# Minibinder substitutions against an FGGY family carbohydrate kinase

The target was an FGGY family carbohydrate kinase from Bacilli.

Target sequence: MSAVVLGIDLGTSAVKVSAIDKQGNVVAQASAKYALQQPHPGYSEQDPEDWVTQTTQAIRELLQQSEVTADQIEGLSYSGQMHGLVLLDESATVLRPAILWNDTRTTSQCRELESQFGDDFIKITGNRPLEGFTLPKLLWVKENEPNIWKRARTFLLPKDYLRYRMTGKLAMDKSDATGTVLLDITTSQWSETLCNQLDIPLTLCPPLIESTAYVGHIRVRLKTT

Starting binder sequence: MDLLEFVMEEFRRTGADDPESRRIIVEALRELMEFGMGGYAIQQSRRDPELHRFFLEVIRDLR

All structures and changes in binding described here were computed, and none was measured.

## L56Y

The predicted effect of L56Y was strongly negative relative to the starting design, which served as the reference. L56, in the binder's fourth helix, had packed against target T186. With tyrosine there, the binder could not be placed reliably on the target. The larger, more rigid ring may not have fitted the space that leucine occupied.

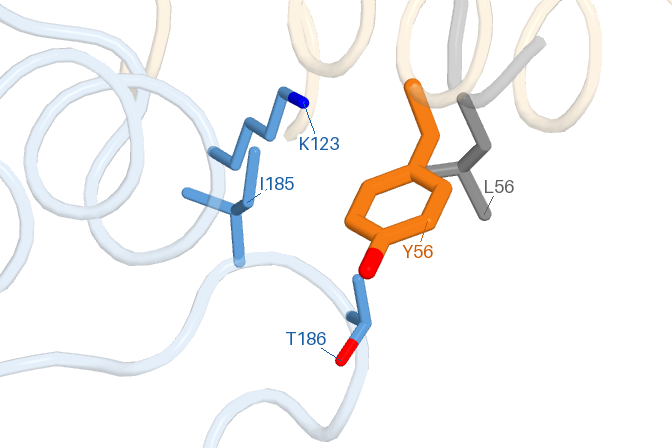
L56Y overlaid on the reference pose near target K123, I185 and T186, with the old side chain gray, the new one orange and target residues blue. Dashes in these pictures mark polar contacts in a single prediction; the text follows the consensus of the predictions, so the two can differ.

## I42V

I42V was about level with the reference by the score and was not adopted. Valine, in the binder's third helix, rested on target I185 as isoleucine had, and binder L56 also came into contact with I185. This nonpolar spot apparently tolerated a slightly smaller branched side chain.

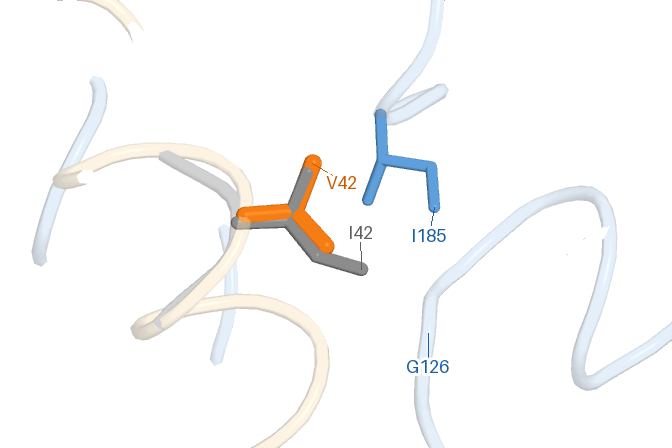
I42V beside target G126 and I185.

## E34D+L56K+R63Y

Together, E34D+L56K+R63Y had a negative predicted effect. In the binder's second helix, E34 had formed a salt bridge with target R128, which the shorter aspartate did not maintain. Lysine at position 56 gave up the packing on target T186, and binder I59 lost its contact with target I185. At the binder's C terminus, tyrosine lay against target D119 and I122, whereas R63 had only grazed D119. The losses probably outweighed this gain, though no single substitution could be blamed.

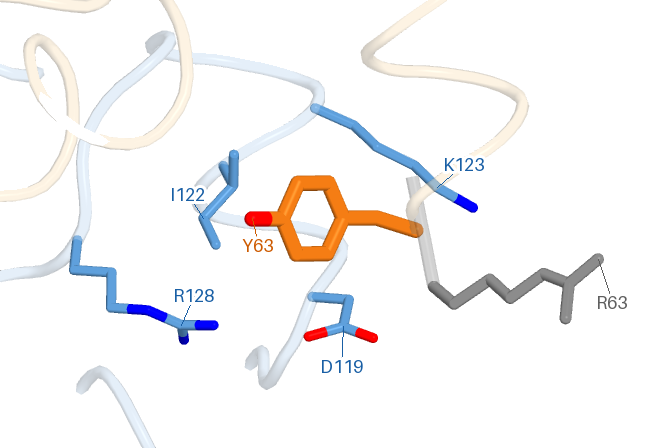
R63Y with target D119, I122, K123 and R128.

## M33F+M37I+Q43D

The variant M33F+M37I+Q43D was inferior to the reference by the score. Q43, in the binder's third helix, had packed on target K174 and T178 and hydrogen-bonded to target S188. Aspartate kept only the T178 contact, perhaps for lack of reach. Binder Y40 lost its packing on target S175, and binder Q44 lost its hydrogen bond to the same serine.

In return, binder F33 settled against target I122, which methionine had only brushed, and binder R46 gained a salt bridge with target E210. Position 37 stayed in marginal contact with target N127. Weakened contacts along the third helix were a plausible cause of the decline, but the substitutions were not separated.

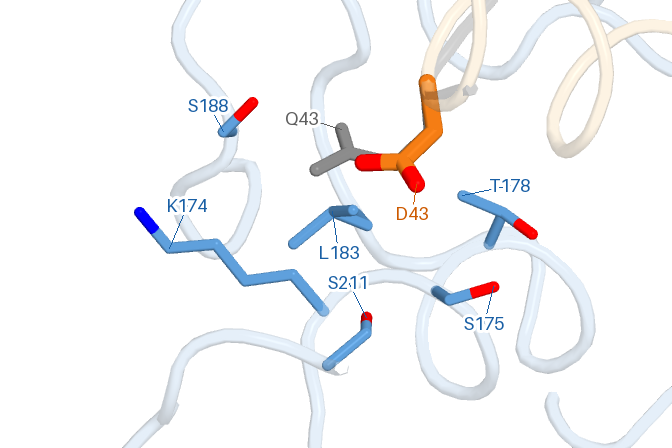
Q43D among target K174, S175, T178, L183, S188 and S211.

## R46A

For R46A, the predicted effect was large and negative. The arginine, in the binder's third helix, had hydrogen-bonded to target S188. Alanine has neither the length nor the polar group for that bond, and the variant had no dependable binding arrangement. This suggested that the arginine helped anchor the helix.

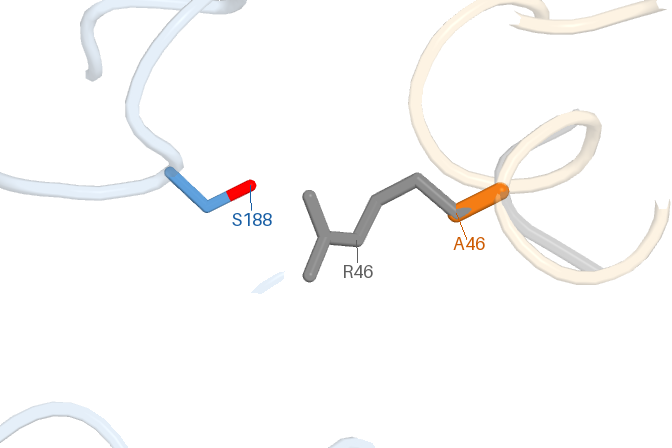
R46A overlaid on the reference pose beside target S188.

## M37T

M37T proved inferior by the score. Methionine, at the start of the binder's third helix, had made only glancing contact with target N127, while the threonine variant formed a backbone hydrogen bond to it. The contacts therefore did not explain the decline, and an added hydrogen bond was no guarantee of better predicted binding.

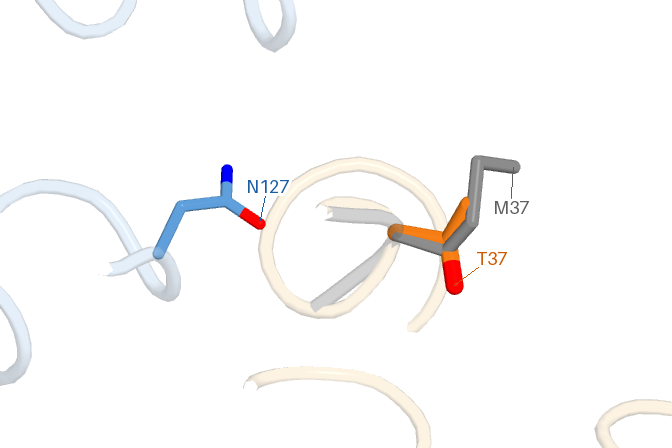
M37T next to target N127.

## G39T+Y40Q+Q44N

Combining G39T+Y40Q+Q44N gave a strongly negative predicted effect. All three positions lay in the binder's third helix. G39 had made a backbone-to-backbone hydrogen bond with target G126 and a backbone hydrogen bond to target N127. Y40 had packed on target S175 and bonded through its backbone to target T178, while Q44 had hydrogen-bonded to S175.

The variant's placement was too uncertain to assign new contacts. Added bulk at 39, loss of the ring at 40 and a shorter amide at 44 could each have contributed.

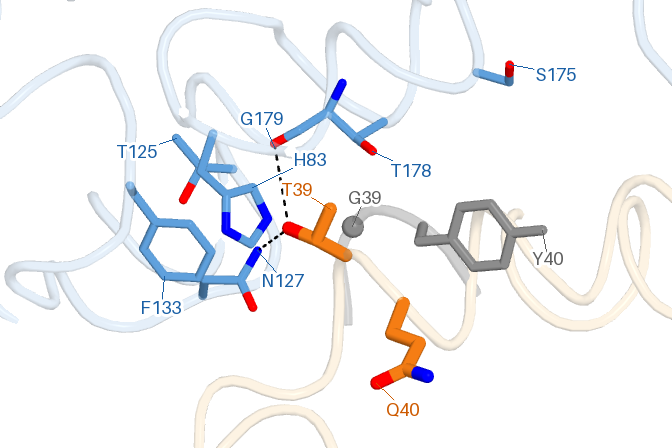
G39T and Y40Q with target H83, T125, N127, F133, S175, T178 and G179.

## G36S

By the score, G36S was far inferior to the reference. G36 sat in the loop between the binder's second and third helices, lightly touching target N127, L130 and F133. With serine, no convincing pose emerged. Glycine allows backbone angles that other residues disfavor, so its role may have been to shape this turn.

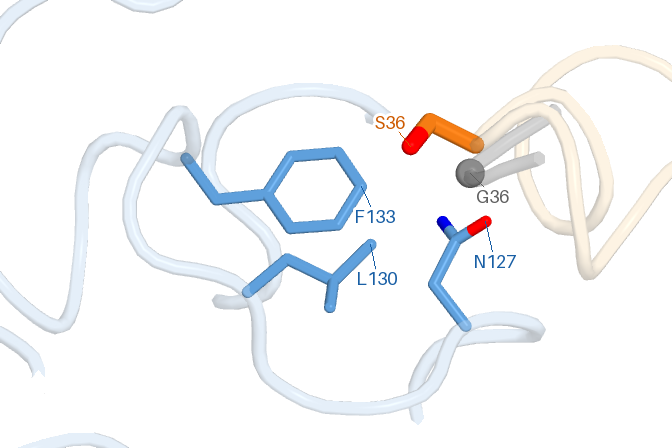
G36S near target N127, L130 and F133.

## G39S

The predicted effect of G39S was also strongly negative. The backbone hydrogen bonds from binder G39 to target G126 and N127 gave way to an uncertain pose. Here the glycine was replaced alone, and even a small side chain was poorly tolerated. The two backbones probably approached too closely to admit one, which would also fit the earlier variant containing G39T.

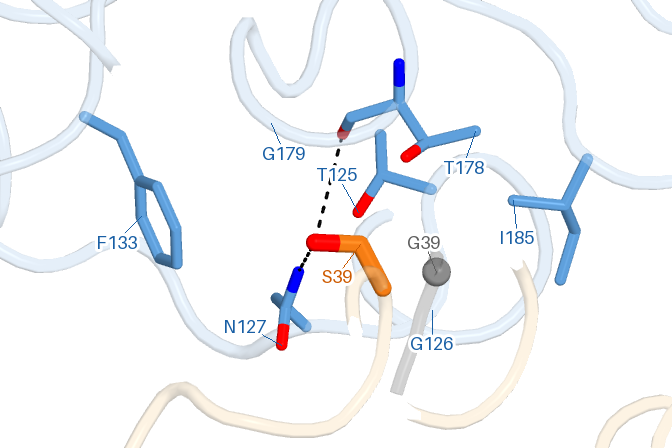
G39S among target T125, G126, N127, F133, T178, G179 and I185.

## M33N+M37Y+I42Y

M33N+M37Y+I42Y came out far inferior by the score. Binder M33 had skimmed target I122, G126 and N127, binder M37 had skimmed N127, and binder I42 had packed on target I185. The variant could not be positioned with confidence. Tyrosine may have crowded a site that suited isoleucine and valine, but either accompanying substitution could also have been responsible.

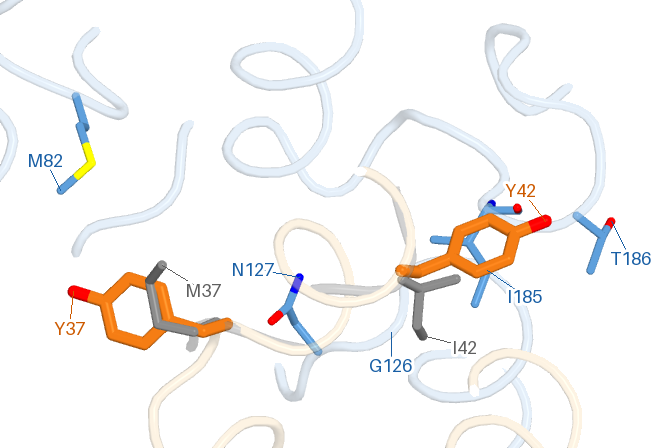
I42Y and M37Y overlaid on the reference pose with target M82, G126, N127, I185 and T186.

## L62Y

L62Y had a positive predicted effect and became the new reference. In the binder's C-terminal loop, leucine had made only faint contact with target I122 and K123. Tyrosine packed against D119 and I122 on that target helix. Its broad ring and polar hydroxyl probably suited a surface that mixed nonpolar and charged side chains.

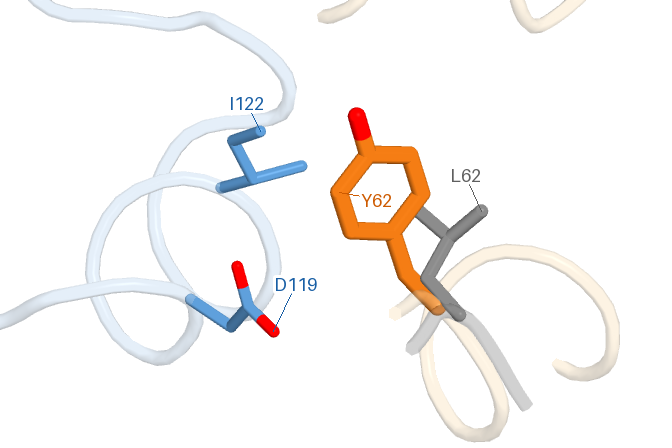
L62Y against target D119 and I122.

## M33Y

Against the reference now carrying Y62, M33Y was far inferior by the score. Methionine, in the binder's second helix, had lightly touched target I122, G126, N127 and R128, but tyrosine retained only a slight contact with G126. Binder I59 also lost its packing on target K123, and binder Y62 lost its packing on target D119. The rigid ring may have displaced the binder's C-terminal end where flexible methionine had fitted.

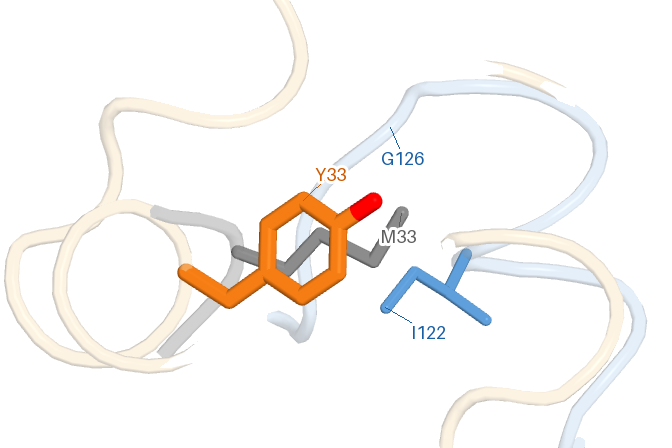
M33Y with target I122 and G126.

## G36S with Y62 present

Repeated on the new reference, G36S again had a large negative predicted effect. This time a pose was obtained, with the serine packed on target F133, which glycine had only brushed. Binder Q43 gained packing on target S175 and binder Y62 gained a backbone hydrogen bond to target K123, while binder Q44 lost its hydrogen bond to S175. These exchanges did not account for so large a decline. A turn that needed glycine remained a reasonable inference from both G36S variants.

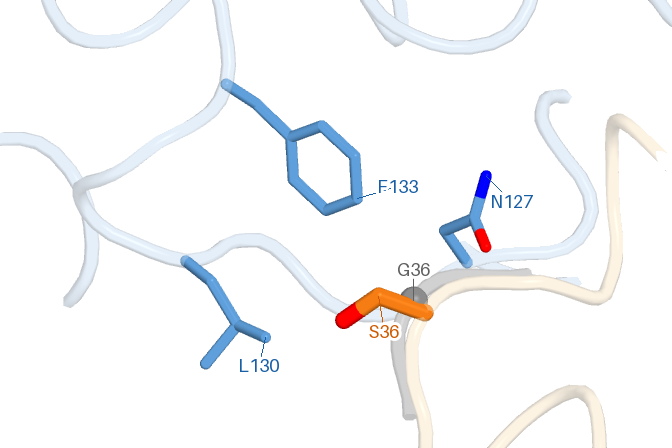
G36S in the Y62 background, near target N127, L130 and F133.

## Y40F

The predicted effect of Y40F was essentially neutral, and the reference kept its tyrosine. Phenylalanine preserved both the packing on target S175 and the backbone hydrogen bond to target T178. Neither interaction required the hydroxyl, which appeared dispensable at this position in the binder's third helix.

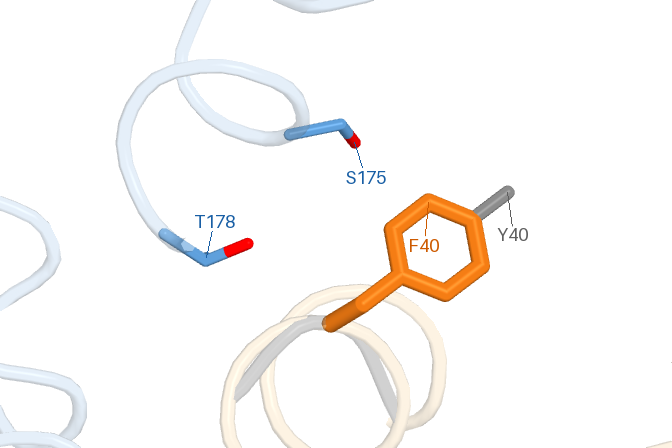
Y40F beside target S175 and T178.

## R46F+R60L+Y62H

With R46F+R60L+Y62H, the predicted effect was sharply negative. In the reference, binder R46 had hydrogen-bonded to target S188, binder R60 in the fourth helix had grazed target K123, and binder Y62 had packed on target D119 and I122. The variant yielded no trustworthy pose. Phenylalanine, like alanine, could not supply the arginine's hydrogen bond, so the result agreed with R46A, although the other substitutions may have added to the loss.

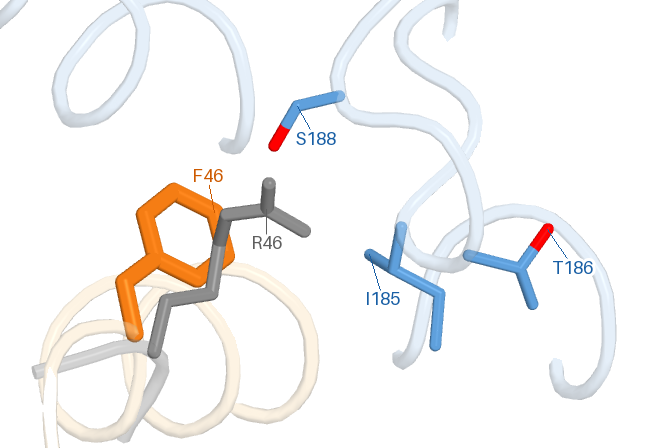
R46F overlaid on the reference pose near target I185, T186 and S188.

## M8K+F35I+Q43E

M8K+F35I+Q43E was superior by the score and replaced the reference. Position 8, in the binder's first helix, made no persistent target contact before or after. At the end of the second helix, isoleucine brushed target L130, whereas F35 had made no lasting contact. Glutamate at 43 kept glutamine's packing on target K174 and T178 and its hydrogen bond to target S188, which the shorter aspartate had not managed.

Binder R46 gained a salt bridge with target E210, and binder Y62 added packing on target K123. Like charges also came close, with binder E43 near target E210 and binder R46 near target K174. Opposite charges within this cluster may have offset those repulsions. However, the R46 salt bridge had also appeared in the inferior variant containing Q43D, and none of the three substitutions was tested alone, so the gain belonged to the set.

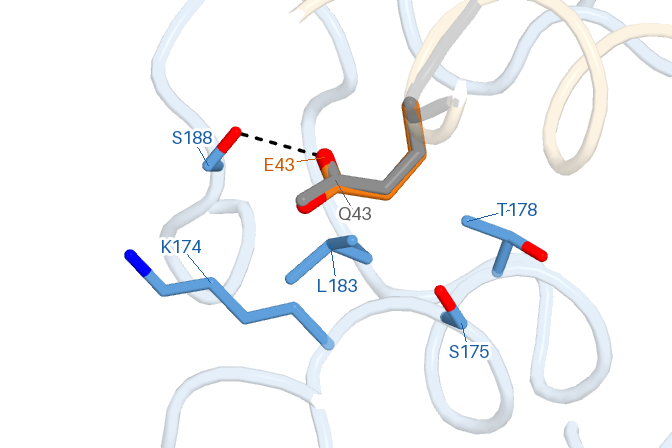
Q43E with target K174, S175, T178, L183 and S188.

## The resulting design

The best design carried M8K+F35I+Q43E+L62Y. It was far superior to the starting design by the score, and its interface was predicted with confidence. In that model, binder Y62 also hydrogen-bonded to target R128, and binder I59 packed on target I122, K123 and I185.

Final binder sequence: MDLLEFVKEEFRRTGADDPESRRIIVEALRELMEIGMGGYAIEQSRRDPELHRFFLEVIRDYR

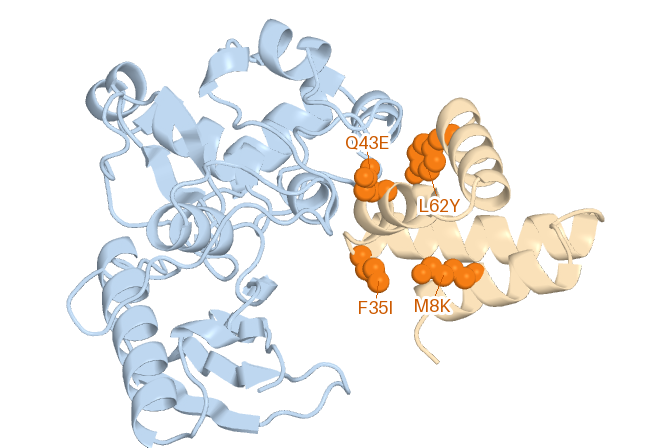
The whole final complex, with the target pale blue, the binder pale orange and the side chains that differ from the start shown as orange spheres.

## What the predictions favored at this target

The binder's third helix carried much of the interface, with the backbone of residues 37 to 39 hydrogen-bonded to the target loop at G126 and N127. The predictions favored glycine at binder positions 36 and 39. Further along, they favored an aromatic ring at 40 against target S175, isoleucine or valine at 42 against target I185, glutamine or glutamate at 43 reaching target K174 and S188, and arginine at 46 beside target S188 and E210. Binder Q44 supplied a hydrogen bond to target S175.

Around that helix, the favored designs kept binder E34 paired with target R128, binder L56 on target T186 and binder I59 on target K123 and I185. Tyrosine at binder position 62, against target D119 and I122, was the only substitution shown to improve predicted binding on its own.

The predictions argued against serine at binder positions 36 or 39, alanine at 46, threonine at 37 and tyrosine at 33 or 56. Shortening binder positions 34 or 43 to aspartate also looked unfavorable, although that evidence came only from combined substitutions.